# Designing an antibody Fv against a SpoIIAA-like protein

Target, a SpoIIAA-like protein from Pontibacter: MIIPNKFLKLDYNPTKDILLVDWPNMHSYTLPEVTYIINEVVETVRSYDIKRILTDTRQSKVTVPMEEYAGIINNLALQLASTRLQKFAKLKTPDPDRETISSNAAALVVGSIMYRSFESMEEAIEWLVES

Starting Fv, numbered sequentially along each chain: VH: EVQLVQSGPELKKPGASVKVSCKASGYTFTDHAINWVRQAPGQGLEWMGWILTKNGMQTYADDFKGRFVFSLDTSVSTAYLQISSLKAEDTAVYYCERDVYHDNWGQGTLVTVSS VL: DIQVTQSPSSLSASVGDRVTITCITSTDRTLWFNWYQQKPGKVPKLLISGASKLKPGVPSRFSGSGSGTDFTLTISSLQPEDVATYYCLQEFLYILTFGQGTKVEIK

In silico complex, binder last:
Amino acid sequence: MIIPNKFLKLDYNPTKDILLVDWPNMHSYTLPEVTYIINEVVETVRSYDIKRILTDTRQSKVTVPMEEYAGIINNLALQLASTRLQKFAKLKTPDPDRETISSNAAALVVGSIMYRSFESMEEAIEWLVES
Amino acid sequence: EVQLVQSGPELKKPGASVKVSCKASGYTFTDHAINWVRQAPGQGLEWMGWILTKNGMQTYADDFKGRFVFSLDTSVSTAYLQISSLKAEDTAVYYCERDVYHDNWGQGTLVTVSS
Amino acid sequence: DIQVTQSPSSLSASVGDRVTITCITSTDRTLWFNWYQQKPGKVPKLLISGASKLKPGVPSRFSGSGSGTDFTLTISSLQPEDVATYYCLQEFLYILTFGQGTKVEIK
């Protein structure tokens, strides 16, 4: 099921209960765009009572300062912890700062949301559907 | 052991209806969607759609919107495929299979539609 | 408009030959991908789960590889019992799509 969004592809699979969040081949995001995208993901998870997320940010760039970006990602983690989300899988990016930001955010919600980063979509999906 | 056991073969005339059952065992029925797959004689496998056993939400492939209806009886862990206004081209083997890995299939139900 | 193009539609090979069957998908987003073997009058049998994971009890001459849009089933040394029709299955979003099948025969 495709959920309309101006900036990203939100594909929900009801049989696996996975929201696929894919940033299309967009070059850059501004701070308001990143904030909007993050809020849309949280509202989607809440509205559809989604338990699993797979995100692919490998083709996106972030132009906001990394400190501000980290604050937004930490807030995303805390907002997702208030939903019934159980697992969050991420496809690894080549950007070590973004990987560190994601890991730090996941640490804030340990015990609410299981987080893992993967090299391939197939490995991520297998982990997401494990009981 | 996960098992999907389907009802036996059906011989029907054009215009009739048929209801194929798929009884699940060996797992919590409401944890996995059921997919239906058609295979006409000598042809490939064709996905018909799925039904969520948790809440009855269902989706049909385009070619199966209309005369094909999925249903459930969760009290007996059973999924159903009903085909109305049967046509000769509905002659096929109909399979149920369990999501998430698509690794457990029913044995198939042959529905034959002839005058 | 999801399409899965499976090739070849049929092949004939000698015992011991390496056989390669490919499925090319119209989308680079595959949620799940399987390979099945079907013998006449039988239910499809799962060989490869999640593109590359060999199902227990399946001979090690079978292997699967691929990601994105290109997926491959390989039989490293064809045996007489491998005569069957092979299907790939792709899941994209909530839609399942089978390849059209590949009939494998012995020369």

All structures and outcomes here are computed predictions, and none has been confirmed by experiment.

## Trial 1

Q: What happens when heavy H32Y in CDR-H1 is combined with light L31F in CDR-L1?

A: Predicted affinity is higher than the starting design's, making this the current lead. Light L31 rests against target N13, K16, L20 and I125. Phenylalanine trades K16 for I18, and light Y94 gains contact with target P14. The ring may cover this largely hydrophobic patch better. Heavy position 32 has no stable contact before or after, but the pairing prevents crediting either substitution alone.

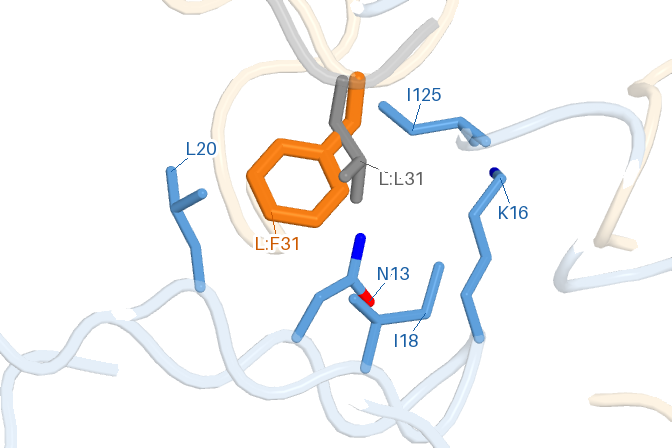
Light L31F beside target N13, K16, I18, L20 and I125, with the old side chain gray, the new one orange and target residues blue. Throughout, dashed lines are the polar contacts of just the one model drawn; the discussion ignores those that don't recur across predictions.

## Trial 2

Q: How does heavy W50Q in CDR-H2 fare?

A: It is predicted to diminish binding sharply. Heavy W50 lies against target P14 and T15, whereas the variant cannot be placed reliably. Tryptophan offers proline a broad, flat face that a flexible, polar glutamine probably cannot replace.

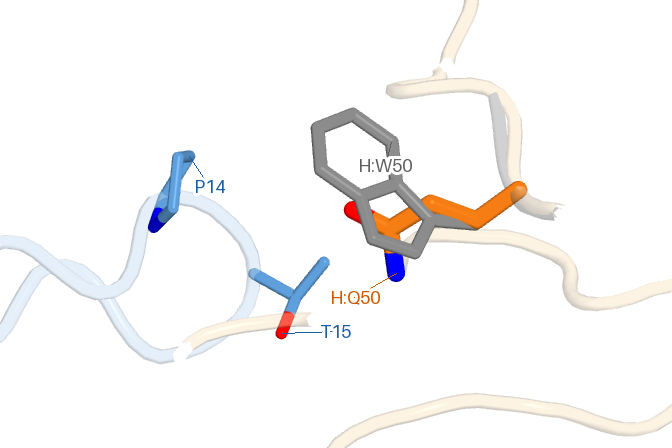
Heavy W50Q, overlaid on the earlier pose, with target P14 and T15.

## Trial 3

Q: What does light F31L do to the current lead?

A: Predicted affinity is much lower. The packing of light F31 against target N13, I18, L20 and I125 gives way to an uncertain pose. Because heavy Y32 remains, this isolates a benefit of phenylalanine in this background. Leucine does dock in the starting design, however, so contacts alone do not explain the size of the drop.

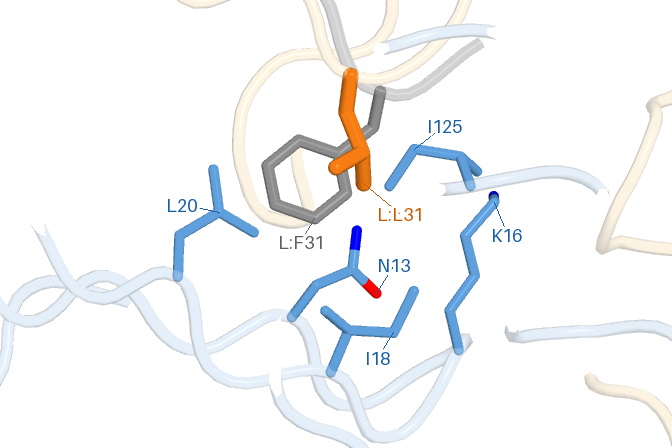
Light F31L with target N13, K16, I18, L20 and I125.

## Trial 4

Q: What follows from light W32E in CDR-L1 plus light E91N in CDR-L3?

A: Together they are predicted to diminish binding greatly, leaving no dependable pose. Light W32 covers target K16, I125 and E126, while light E91 hydrogen-bonds to target N13 and forms a salt bridge with K16. The pair swaps a large ring for an acid near target E126 and removes a charge partner of K16. Either could be responsible.

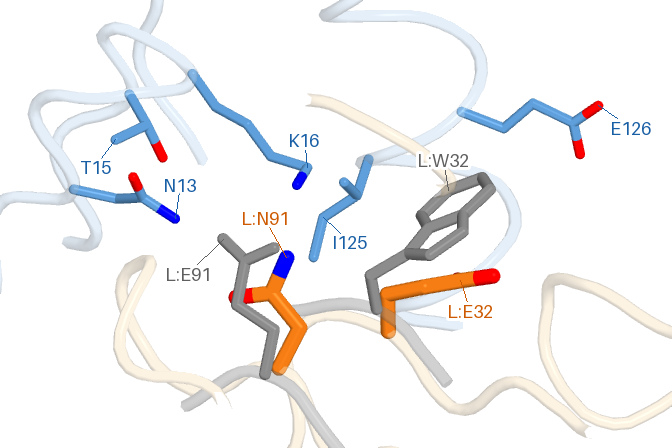
Light W32E and E91N, overlaid on the earlier pose, with target N13, T15, K16, I125 and E126.

## Trial 5

Q: What is the effect of heavy M57E in CDR-H2?

A: The substitution is predicted to boost binding and joins the current lead. Neither methionine nor glutamate touches the target consistently, so contacts do not explain the gain.

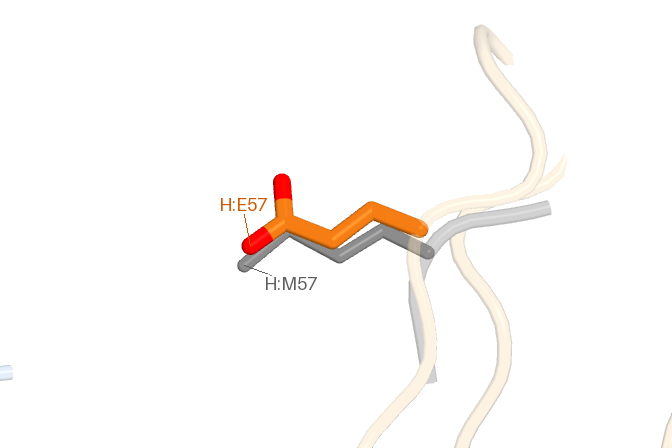
Heavy M57E, with no target residue near enough to draw.

## Trial 6

Q: How do light T30A in CDR-L1 and light Y94M in CDR-L3 perform together?

A: Predicted affinity is far lower, and the docking becomes uncertain. In the current lead, light T30 grazes target M121 and I125, and light Y94 sits against target M1 and P14. Shortening the threonine and losing the ring could each cost packing, but their effects cannot be separated here.

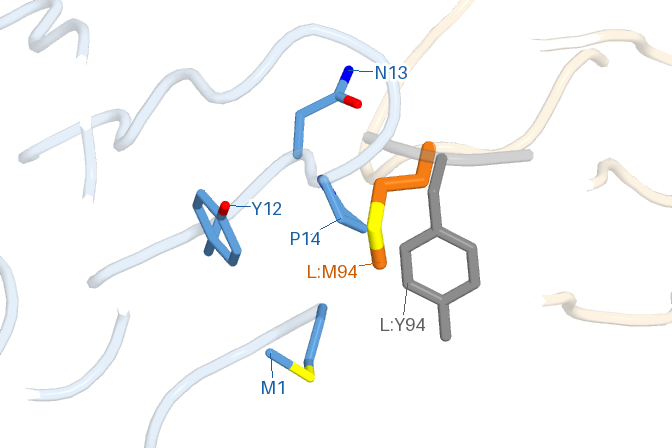
Light Y94M with target M1, Y12, N13 and P14.

## Trial 7

Q: What does light F31L do now that heavy E57 is present?

A: Again, it is predicted to diminish binding steeply. No reliable arrangement replaces the fit of light F31 against target N13, I18, L20 and I125. The preference for phenylalanine thus holds in a second background.

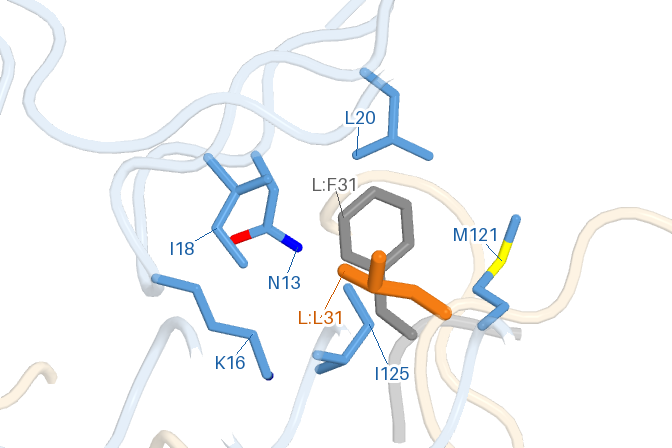
Light F31L with target N13, K16, I18, L20, M121 and I125.

## Trial 8

Q: What about light F31Y?

A: Predicted affinity is much lower, with no convincing pose. Tyrosine keeps the ring but adds a hydroxyl, which may be crowded or lack a hydrogen-bond partner among target I18, L20 and I125. Taken with the leucine results, this suggests the site favors a ring without a polar tip.

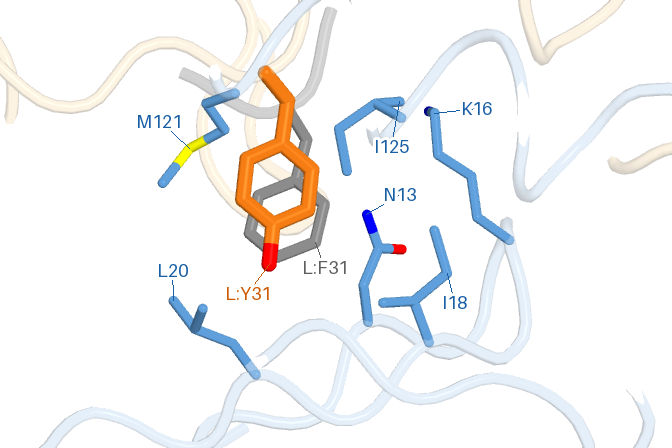
Light F31Y with target N13, K16, I18, L20, M121 and I125.

## Trial 9

Q: How does light L93I in CDR-L3 compare with the current lead?

A: Predicted affinity is essentially unchanged, and the lead keeps leucine. Both residues pack against target D11 and make a backbone hydrogen bond to target N13, although light Y94 loses its contact with target P14 in the variant. Similar size and a bond that does not use the side chain probably explain the tolerance.

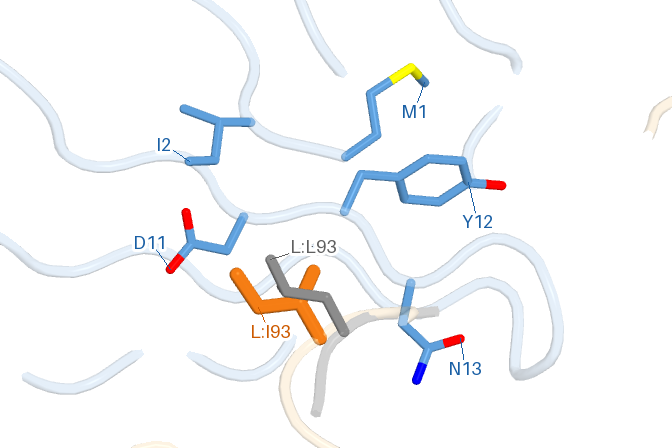
Light L93I with target M1, I2, D11, Y12 and N13.

## Trial 10

Q: What comes of light Y94F?

A: This substitution is predicted to diminish binding severely, and the complex is no longer modelled with confidence. Light Y94 packs against target M1 and P14, which phenylalanine should also be able to do. The missing hydroxyl appears to matter, yet it has no identified hydrogen bond to the target, so the contacts leave the reason open.

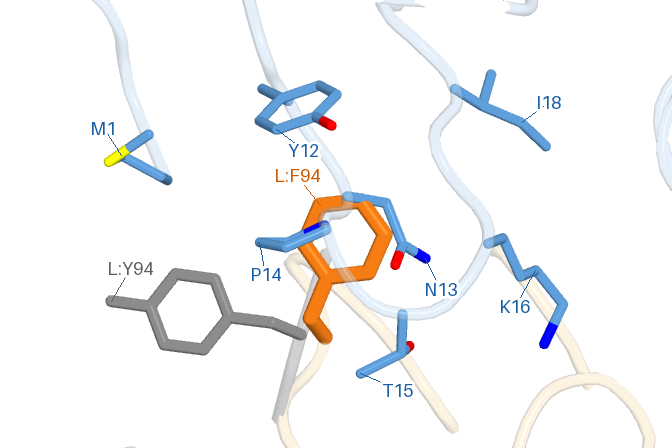
Light Y94F, overlaid on the earlier pose, with target M1, Y12, N13, P14, T15, K16 and I18.

## Trial 11

Q: What does heavy D99L in CDR-H3 do?

A: Predicted affinity is far lower, and no trustworthy pose emerges. Heavy D99 packs against and hydrogen-bonds to target T15, and forms a salt bridge with target K16. Leucine's side chain has neither charge nor hydrogen-bonding groups, so it likely leaves these polar residues poorly satisfied.

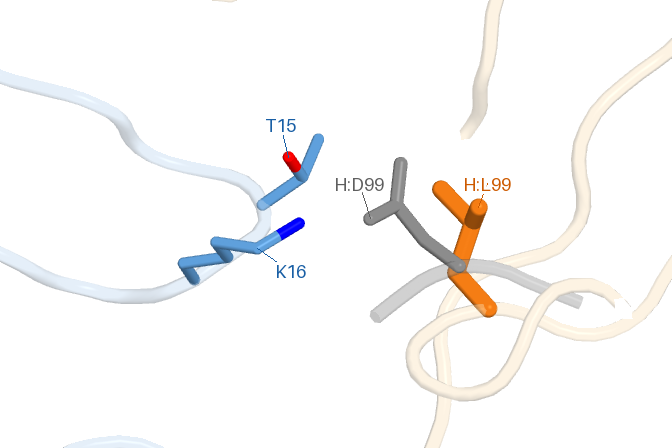
Heavy D99L, overlaid on the earlier pose, with target T15 and K16.

## Trial 12

Q: How does light T30S fare?

A: It is predicted to diminish binding, though the complex still docks. Light T30 brushes target M121 and I125, while serine brushes only M121. Threonine's extra methyl group may supply a little packing or help shape the loop.

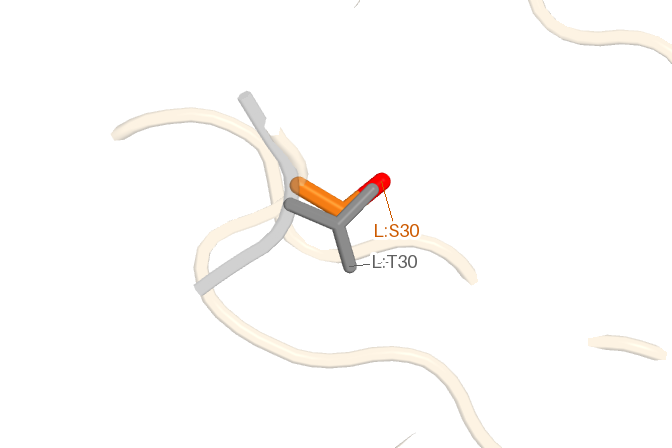
Light T30S, with no target residue near enough to draw.

## Trial 13

Q: What results from heavy L52P in CDR-H2 with light L93F?

A: For this pair, predicted affinity is much lower and the pose is unresolved. Heavy L52 normally lies against target P14 and T15, and light L93 meets target D11 and N13. Proline could distort its loop, or phenylalanine could be too bulky where isoleucine fits. The trial cannot distinguish these possibilities.

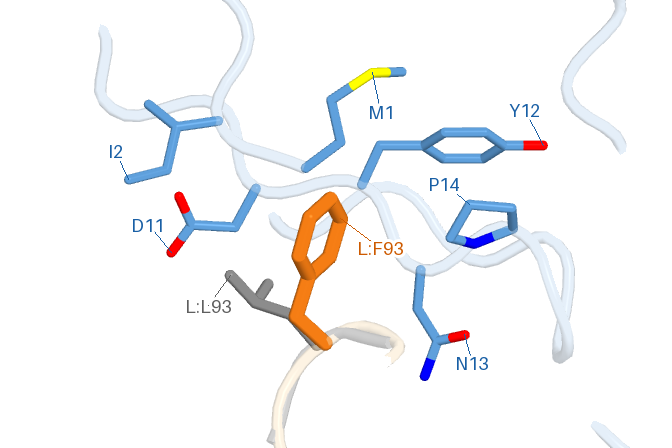
Light L93F, overlaid on the earlier pose, with target M1, I2, D11, Y12, N13 and P14.

## Trial 14

Q: What happens with light R29M in CDR-L1 and light L93Y?

A: They are predicted to diminish binding markedly, with no clear docking. Light R29 packs against target L20 and forms a salt bridge with target D22, despite the nearby positive charge of target K9. Methionine removes both repulsion and salt bridge, while tyrosine may crowd target D11 and N13. Both trials with a ring at light 93 fare poorly, but neither isolates it.

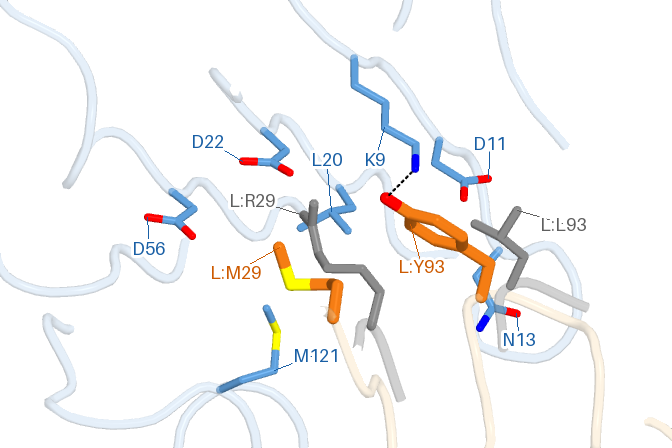
Light L93Y and R29M with target K9, D11, N13, L20, D22, D56 and M121.

## Trial 15

Q: What is the effect of heavy Y101L in CDR-H3?

A: Predicted affinity is higher, and this becomes the current lead. Heavy Y101 touches target V129, whereas leucine packs against both E126 and V129. Elsewhere, heavy Y32 gains a hydrogen bond to the target V129 backbone, heavy K54 forms a salt bridge with target D17, and light R29 exchanges target L20 for I2. Heavy L52 loses target P14, and heavy V100 stops packing against target K16. The smaller side chain may let the Fv settle differently against the target's last helix.

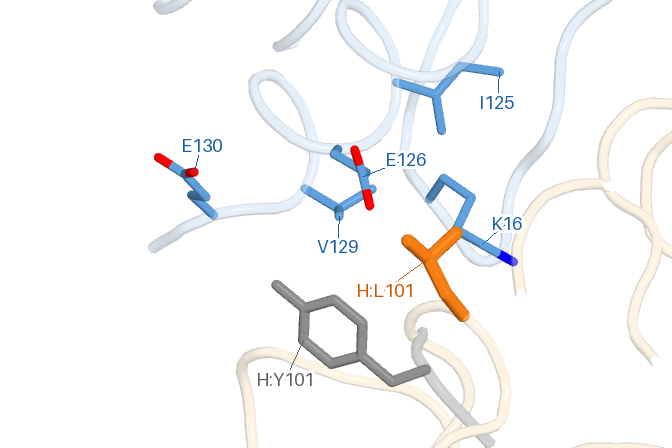
Heavy Y101L with target K16, I125, E126, V129 and E130.

## What the target wants

The best design carries heavy H32Y, M57E and Y101L with light L31F. Its predicted affinity is far higher than the starting design's, and its interface is modelled with moderate confidence.

Final sequence: VH: EVQLVQSGPELKKPGASVKVSCKASGYTFTDYAINWVRQAPGQGLEWMGWILTKNGEQTYADDFKGRFVFSLDTSVSTAYLQISSLKAEDTAVYYCERDVLHDNWGQGTLVTVSS VL: DIQVTQSPSSLSASVGDRVTITCITSTDRTFWFNWYQQKPGKVPKLLISGASKLKPGVPSRFSGSGSGTDFTLTISSLQPEDVATYYCLQEFLYILTFGQGTKVEIK

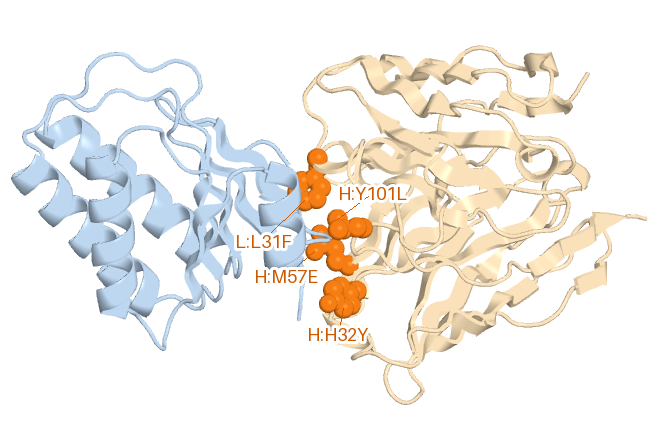
The final complex, with the target pale blue, the binder pale orange and side chains that differ from the start as orange spheres.

Around the target loop from P14 to K16, the predictions favor a large ring at heavy 50, tyrosine at light 94 and an acid at heavy 99. Light E91 also pairs with target K16, and backbone hydrogen bonds from heavy V100 and light L93 hold target K16 and N13, respectively.

For the hydrophobic patch of target I18, L20 and I125, they favor phenylalanine at light 31, with threonine beside it at light 30. Along the target helix, leucine is preferred to tyrosine at heavy 101, light W32 supplies packing, and light K53 pairs with target E126. Light R29 and heavy K54 meet target D11 and D17, respectively. Light 93 accepts leucine or isoleucine, and glutamate is favored at heavy 57 for no evident contact reason.

The predictions argue against glutamine at heavy 50, leucine at heavy 99, leucine or tyrosine at light 31, serine at light 30 and phenylalanine at light 94. Rings at light 93, proline at heavy 52 and replacements of light R29, W32 or E91 also warrant caution, though that evidence comes only from paired substitutions.